The target was a DUF3806 domain-containing protein with the sequence: MTFNISPLPEGQIRALRASFASLSSGSDETDFITVEEIQSTYDALLASKEMDEESLVALGVAFGEMICAQGDFEWVKLEDEYGSGPALALVGWDVVCSPIDMIEKRLEDGDAVDLVELCSDTIATIDRVVQAGEAGPRKP

The starting antibody Fv, numbered sequentially along each chain, was: VH: EVQLVQSGAEVKKPGASVKVSCKASGYSSTDWNFYWVRQAPGQGLEWIGEILPSMRPANFNEKFKSRATLTVDTSTSTAYLELSSLRSEDTAVYYCARHNTMAYWGQGTLVTVSS VL: DIQMTQSPSSLSASVGDRVTITCKASQNVNNRLAWFQQKPGKAPKGLIYSASRLQSGVPSRFSGSGSGTDFTLTISSLQPEDFATYYCQQSYSDPLTFGQGTKVEIK

Structure prediction before any mutation:
């Protein structure tokens, strides 16, 4: 219902990105992981039915980076009555999504998911909230 | 097999509030959109709003924004629509739908508003 | 608000007929267009999403096409269970809006 966003500490941002880099087995730690690799990792975790927190966070961050590629998003700390954690906010708007939660809940439920489609649908929903929003866009 | 089961029919007086529930069951994730749509007798479909548990805020048709509240209890996979300050024009069947594509629909809840 | 206008408002057809229903948006909605089927006394059922993508479990005789403002639902060979009202719906811009419906009746 109500929620607050605030800056995410820089050390935490670095930790999130390093989590995914450690999960990628294909190249150097600085290389970009492909959308195909992200999908394959999701499918592998789904099939193994063994999900450690590190792998979930890493995959969730990678999915979050897919969202970041589609617009001007920033990692933030989201707080609500249920707790706090990292999320993505559209710069200049009070619109957020929690990509780590999105991945975790779908893996827990055993859902086969097309991550490109999920990303596209998430962006579509965010775009509608912005178009219908009570506040206009804000410049950085 | 995803199933959406809604609460039973309601009869209300103008000015009252109604709260309709929509419980999802089956293999659906707890983190898909819940949409609310209504259909007045003999009329077409009208979108009320949507809520995605992992996203903030909920999204509303401006027509209902001041009177509608959308919530989700993820532990029971149940969504709620509360509509306040009811009028006779709010008489309709209220549907919940789920998934990013509105693939799954509840059976509908008739809300009748009459004096 | 984006108005969605369906044509025709109703039609009569026989089993085996090819049926075409059009939906015109008052503004560009890209491919964010869905089709629903509703039988009397029942909830709607999703058929097509993203203009042309078939929902799981929907027979392949249903297809959708179009983008931007002009969209078409086609039933290649009408079956007895396809007599219903069909709605298009855009999800590009709030509020999400539905067409007025097209009733497909037995001839």
């Amino acid at each position: 219902m109500t929620f607050n966003i605030s800056p995410l500490p820089e050390g935490q941002i670095r930790a999130l990105r390093a989590s995914f880099a450690s999960l990628s087995s294909g190249s150097d730690e600085t290389d970009f992981i492909t959308v195909e690799e992200i999908q394959s990792t999701y499918d592998a975790l789904l099939a193994s039915k063994e999900m450690d927190e590190e792998s979930l966070v890493a995959l969730g961050v990678a999915f979050g980076e897919m969202i970041c590629a589609q617009g001007d998003f920033e990692w933030v700390k989201l707080e609500d009555e249920y707790g706090s954690g990292p999320a993505l906010a559209l710069v200049g708007w009070d619109v957020v999504c929690s990509p780590i939660d999105m991945i975790e809940k779908r893996l827990e439920d055993g859902d086969a998911v097309d991550l490109v489609e999920l990303c596209s649908d998430t962006i579509a929903t965010i775009d509608r909230v912005v178009q219908a929003g009570e506040a206009g866009p804000r410049k950085p | 097999e995803v199933q959406l089961v809604q609460s039973g029919a309601e009869v209300k007086k103008p000015g009252a509030s109604v709260k309709v529930s929509c419980k999802a069951s089956g293999y659906s994730s707890t983190d898909w959109n819940f949409y609310w749509v209504r259909q007045a007798p003999g009329q077409g479909l009208e979108w009320i709003g949507e809520i995605l548990p992992s996203m903030r805020p909920a999204n509303f048709n401006e027509k209902f924004k001041s009177r509608a509240t959308l919530t989700v209890d993820t532990s029971t996979s149940t969504a709620y629509l509360e509509l306040s300050s009811l009028r006779s024009e709010d008489t309709a069947v209220y549907y919940c739908a789920r998934h990013n594509t509105m693939a799954y629909w509840g059976q509908g809840t008739l809300v009748t508003v009459s004096s | 608000d984006i108005q969605m206008t369906q044509s025709p408002s109703s039609l009569s057809a026989s089993v085996g007929d090819r049926v075409t229903i059009t939906c015109k948006a008052s503004q560009n909605v890209n491919n964010r267009l869905a089709w629903f089927q509703q039988k009397p006394g029942k909830a709607p059922k999703g058929l097509i999403y993203s203009a042309s993508r078939l929902q799981s479990g929907v027979p392949s005789r249903f297809s959708g096409s179009g983008s931007g403002t002009d969209f078409t639902l086609t039933i290649s060979s009408l079956q007895p269970e396809d007599f219903a009202t069909y709605y298009c719906q855009q999800s590009y811009s709030d509020p999400l809006t539905f067409g007025q419906g097209t009733k497909v009746e037995i001839k």

All structures and effects on binding described here were computed estimates, and none was tested experimentally.

## Mutant 1

Heavy-chain D31W, P53Y and N100K were introduced together. D31 had formed a salt bridge with target R106, N100 had hydrogen-bonded to target D121, and P53 had made no consistent contact. Predicted binding was greatly reduced, and the complex could not be modeled reliably. Losing the salt bridge may have contributed, although the substitutions were not separated.

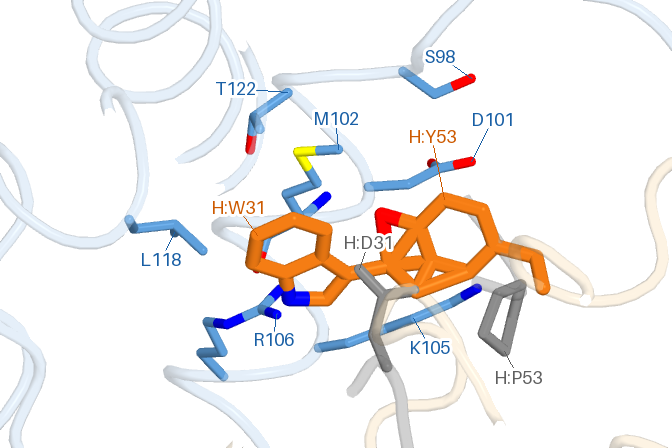
Heavy-chain D31W and P53Y are overlaid on the parent pose near target M102, K105 and R106, with old side chains gray, new ones orange and target residues blue. In every panel, a dashed line is a polar contact in that particular model; a bond that most other predictions lack is treated as absent in the text.

## Mutant 2

Heavy-chain N59Y and N100M were combined with light-chain L96E, replacing residues that had touched target V129, D121 and R128, respectively. Predicted affinity was far lower than for the parent sequence. No dependable binding orientation emerged, so contacts could not explain the loss.

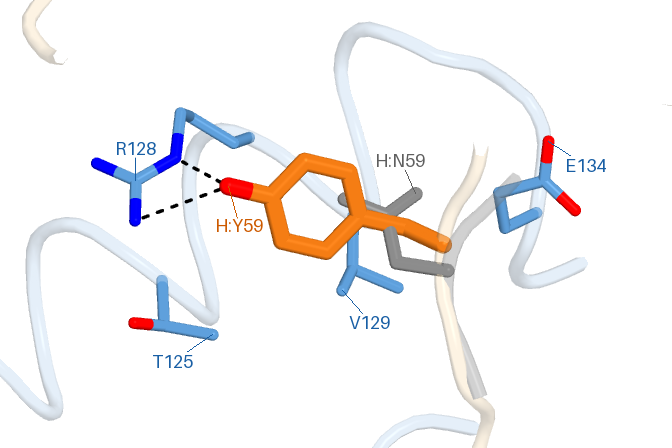
Heavy-chain N59Y is shown with target T125, R128, V129 and E134.

## Mutant 3

Heavy-chain S28Y and N59Y accompanied light-chain S91D. Heavy-chain S28 had grazed target D109 and D111, heavy-chain N59 had rested against target V129, and the light-chain S91 backbone had hydrogen-bonded to target R128. The mutant was far inferior by the score, and its placement was uncertain. N59Y, shared with mutant 2, was a possible cause but was never examined alone.

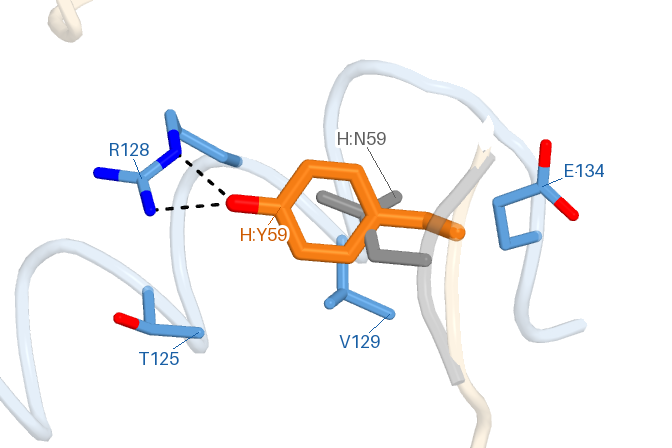
Target T125, R128, V129 and E134 are drawn around heavy-chain N59Y.

## Mutant 4

Heavy-chain W32H and N100Y altered CDR-H1 and CDR-H3. The tryptophan had lain against target R106 and L118, and the asparagine against target D121. Predicted binding was greatly improved, and this mutant became the parent sequence.

Heavy-chain H32 hydrogen-bonded to target D109, while heavy-chain Y100 spread across target V113, E117, L118 and D121. Nearby hydrogen bonds rearranged, and light-chain R53 gained a salt bridge to target D114. The tyrosine ring probably covered nonpolar surface beyond the reach of asparagine, and histidine suited its acidic neighbor, but the gain belonged to the pair.

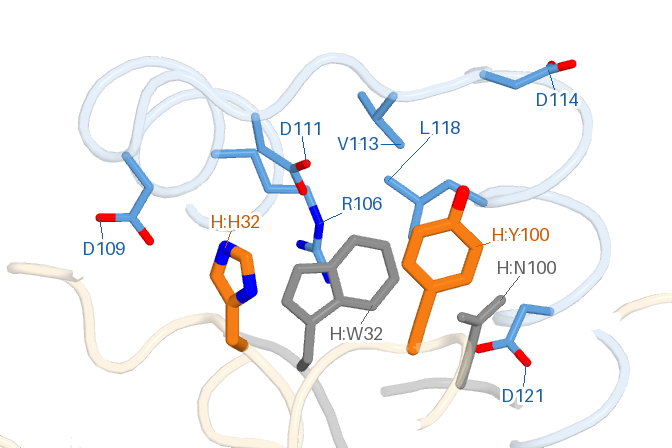
Heavy-chain N100Y and W32H are shown with target D109, V113, L118 and D121.

## Mutant 5

Heavy-chain S54Q was paired with light-chain S50N. The heavy-chain serine had contacted target M102 and shared a backbone hydrogen bond with target S98, while the light-chain serine had hydrogen-bonded to target E117. Predicted binding was weaker. Glutamine preserved the old contacts and reached target D101, but asparagine only brushed E117. That loss may have mattered, although other antibody residues gained hydrogen bonds to E117.

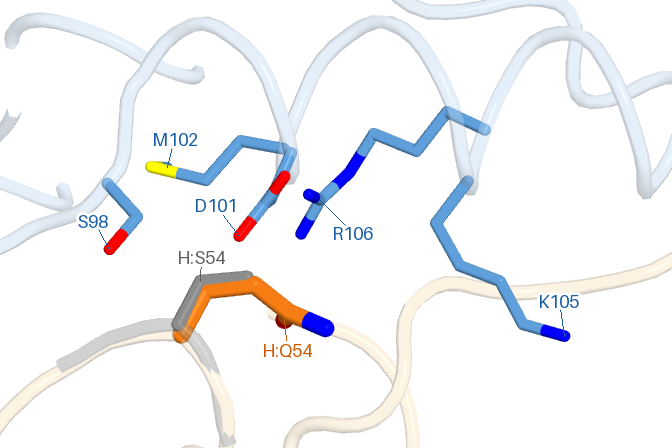
Heavy-chain S54Q appears beside target S98, D101 and M102.

## Mutant 6

This mutant carried heavy-chain R56I and Y100V. The arginine had touched target F3 and V96 and formed salt bridges with target D80 and E81, and the tyrosine had covered the patch around target L118. Predicted affinity was much lower, with no reliable model of the complex. The smaller side chains plausibly sacrificed both charge pairing and surface coverage.

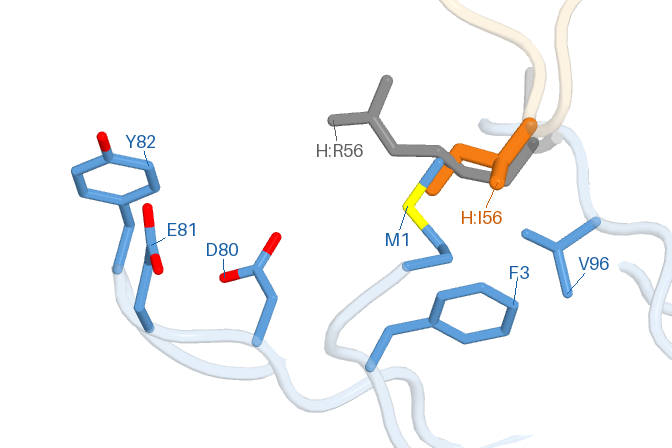
Heavy-chain R56I is shown with target F3, D80, E81 and V96.

## Mutant 7

Three serines were replaced through heavy-chain S29Y and S54E and light-chain S91Y. Their backbones had hydrogen-bonded to target D109, S98 and R128, respectively. Predicted binding was sharply reduced, and the antibody could not be placed with confidence. Larger side chains may have crowded these close approaches, but no single cause was established.

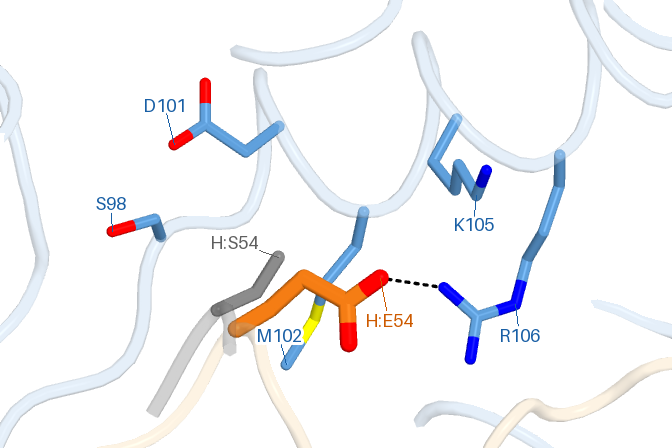
Heavy-chain S54E is drawn near target S98, M102, K105 and R106.

## Mutant 8

Heavy-chain R56I was next made alone, removing the CDR-H2 arginine that had paired with target D80 and E81. By the score, it was inferior to the parent sequence. Isoleucine kept the backbone hydrogen bond to target V96 and lay against target M1, F3 and L78. This hydrophobic contact apparently did not compensate for the salt bridges.

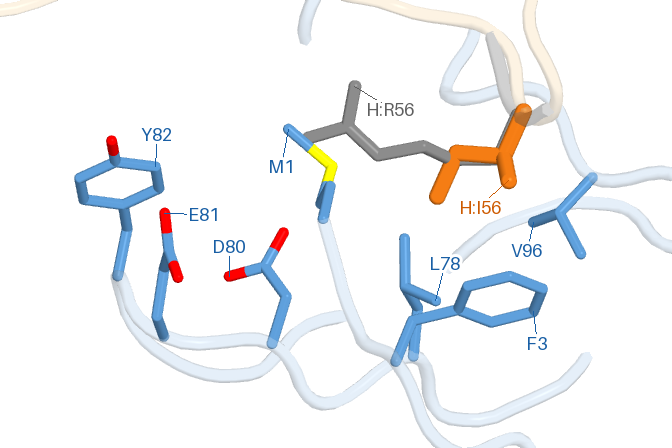
Heavy-chain R56I appears among target M1, F3, L78, D80, E81 and V96.

## Mutant 9

Heavy-chain Y27E, S29A and S54Y were combined. The first two positions had contacted target D109, and the third target S98 and M102. Predicted affinity was lower. The new tyrosine also reached target D101 and K105, but heavy-chain E27 and A29 scarcely met target D109, and heavy-chain D31 lost its salt bridge to target R106. A loosened CDR-H1 may have outweighed the added packing.

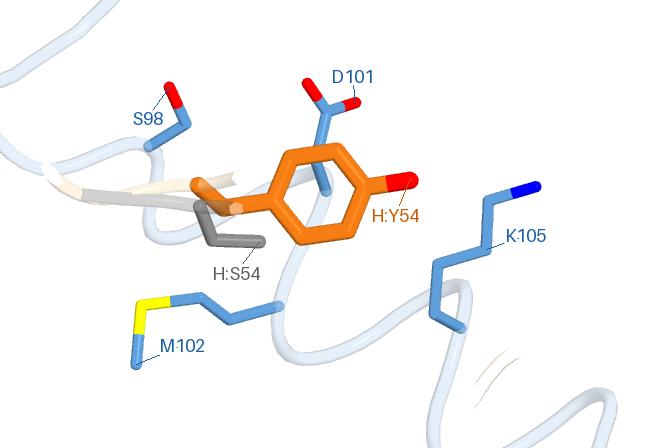
Heavy-chain S54Y is shown with target S98, D101, M102 and K105.

## Mutant 10

Heavy-chain M55I changed a CDR-H2 residue that had nestled against target C97, T122, T125 and I126. Predicted binding was stronger, and the substitution entered the parent sequence.

Isoleucine contacted target M102, T122 and T125. Elsewhere, heavy-chain K65 gained a hydrogen bond to the backbone of target A132, while heavy-chain D31 lost its salt bridge. A branched, less flexible side chain may have fitted this largely nonpolar site more readily, although the contacts gave no clear explanation.

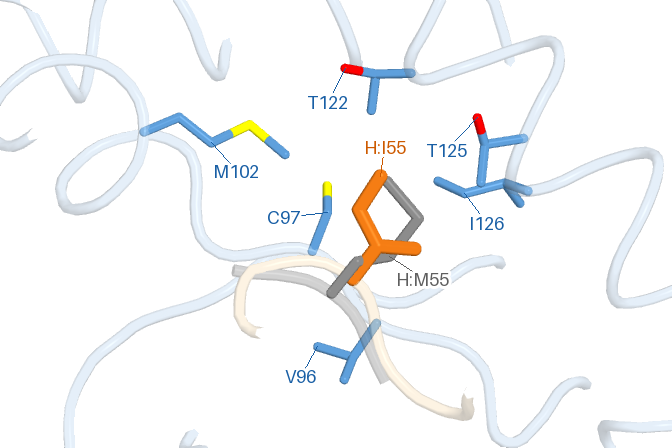
Target C97, M102, T122, T125 and I126 are drawn around heavy-chain M55I.

## Mutant 11

Light-chain D94Y replaced a CDR-L3 aspartate that had formed a salt bridge with target R128 and touched target A132. This single substitution greatly reduced predicted binding. Tyrosine lay against target R128, V129 and A132 without the charge pairing. Heavy-chain N59 lost contact with target V129, and heavy-chain E62 came close to the similarly charged target E134. The ring's bulk probably disturbed its neighbors, compounding the loss of the salt bridge.

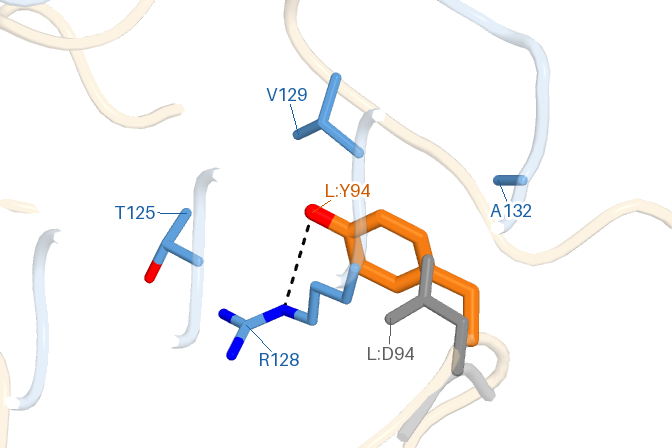
Light-chain D94Y is shown with target R128, V129 and A132.

## Mutant 12

Heavy-chain Y100M removed the ring that had spanned target V113, E117, L118 and D121. The result was weaker predicted binding. Methionine retained only L118, and light-chain hydrogen bonds to target E117 and R128 disappeared. Hydrophobicity alone thus seemed a poor replacement for a broad aromatic surface.

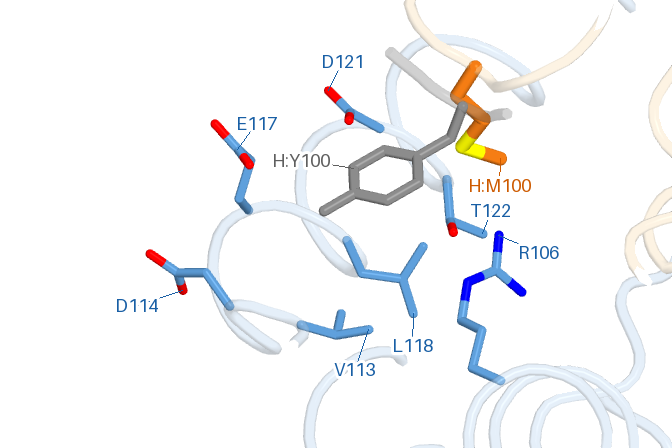
Heavy-chain Y100M appears beside target V113, E117, L118 and D121.

## Mutant 13

Heavy-chain S28N was combined with light-chain R32N and Y92E. The arginine, in CDR-L1, had formed a salt bridge with target D121 and touched target A124, whereas the other two residues had made only marginal contact. Predicted affinity was far lower. Light-chain N32 had no stable partner, and the other replacements stayed peripheral. Loss of the arginine was the likeliest cause, though it was not isolated.

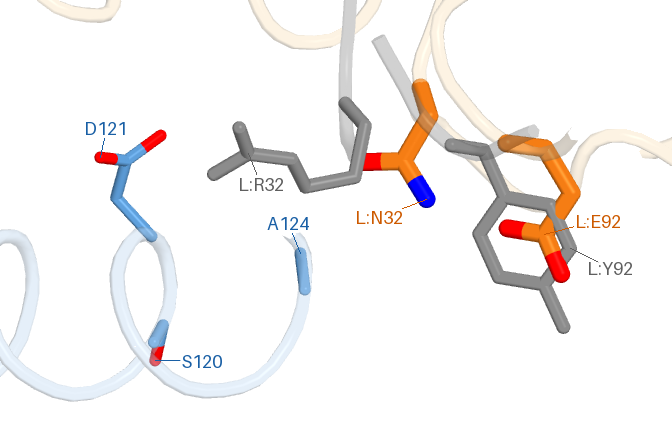
Light-chain R32N and Y92E are shown with target S120, D121 and A124.

## Mutant 14

Heavy-chain S54D and P57Q were made together with light-chain D94S. The serine had contacted target S98 and M102, the proline had rested on target F3, V95, V129, E134 and A135, and the aspartate had paired with target R128. Predicted affinity was higher, and all three substitutions were carried forward.

Heavy-chain D54 added salt bridges to target K105 and R106, and heavy-chain Q57 hydrogen-bonded to the backbone of target D94. Light-chain S94 still touched target R128 but lacked the salt bridge, and heavy-chain R56 lost its backbone bond to target V96. The new polar contacts plausibly outweighed these losses. Comparison with mutant 11 suggested that small size mattered at light-chain position 94, even where the charge could be spared.

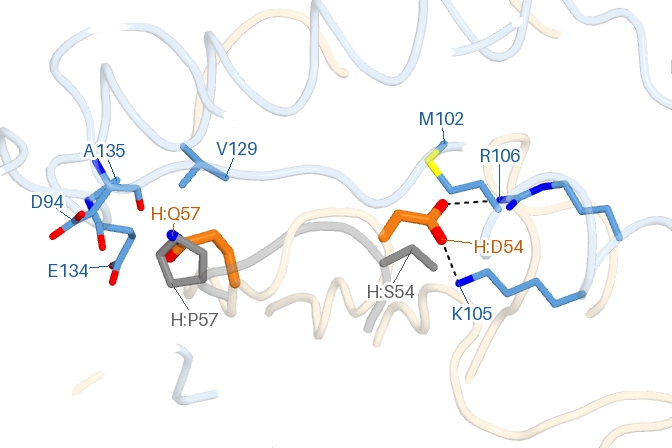
Heavy-chain P57Q and S54D are drawn with target D94, K105, R106 and V129.

## Mutant 15

Heavy-chain S28T, N33D and Q57A were introduced together. The serine had skimmed target D109, the asparagine had lacked a consistent partner, and the glutamine had contacted target D94 and V129. Predicted binding was essentially unchanged. Threonine gained hydrogen bonds to target E108 and D109, aspartate remained unengaged, and alanine kept only target V129. The gains and losses may have canceled.

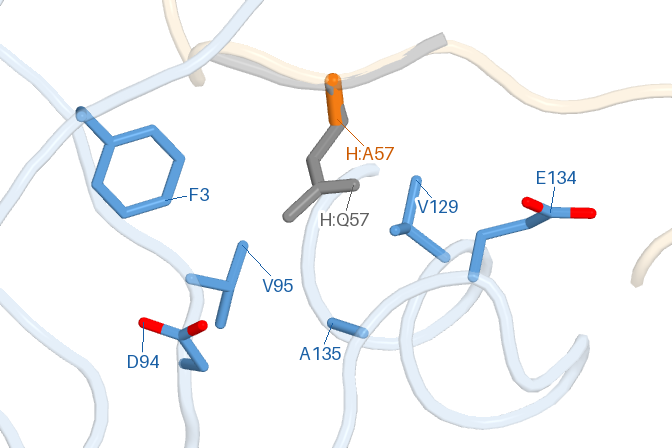
Heavy-chain Q57A is shown with target D94, V95 and V129.

## The resulting design and the target's preferences

Mutant 14 was the best design overall, with predicted binding far stronger than at the start. It carried heavy-chain W32H, S54D, M55I, P57Q and N100Y, together with light-chain D94S.

Its sequence was: VH: EVQLVQSGAEVKKPGASVKVSCKASGYSSTDHNFYWVRQAPGQGLEWIGEILPDIRQANFNEKFKSRATLTVDTSTSTAYLELSSLRSEDTAVYYCARHYTMAYWGQGTLVTVSS VL: DIQMTQSPSSLSASVGDRVTITCKASQNVNNRLAWFQQKPGKAPKGLIYSASRLQSGVPSRFSGSGSGTDFTLTISSLQPEDFATYYCQQSYSSPLTFGQGTKVEIK

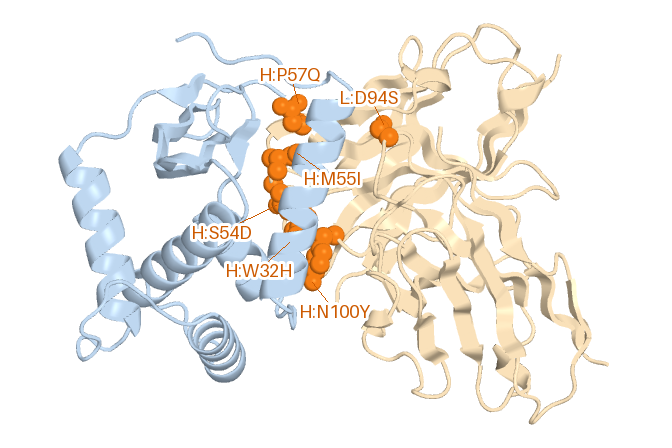
The final complex is shown with the target pale blue, the antibody pale orange and side chains that differ from the start as orange spheres.

The predictions favored nonpolar packing bordered by complementary charges. Single substitutions gave the clearest evidence in the heavy chain: aromatic tyrosine at position 100 over target V113 and L118, branched isoleucine at 55 against target T125, and arginine at 56 near target D80. Combined substitutions more tentatively supported heavy-chain H32 beside target D109, heavy-chain D54 facing target K105 and R106, and light-chain R32 paired with target D121. Target R128 remained held by acidic heavy-chain E50 and by CDR-L3, where a small residue at light-chain position 94 appeared preferable.

The predictions disfavored replacing heavy-chain Y100 or R56 with aliphatic residues, or placing a bulky ring at light-chain position 94. Larger side chains at heavy-chain positions 54 and 59 and light-chain position 91 also appeared best avoided, although these were examined only alongside other substitutions.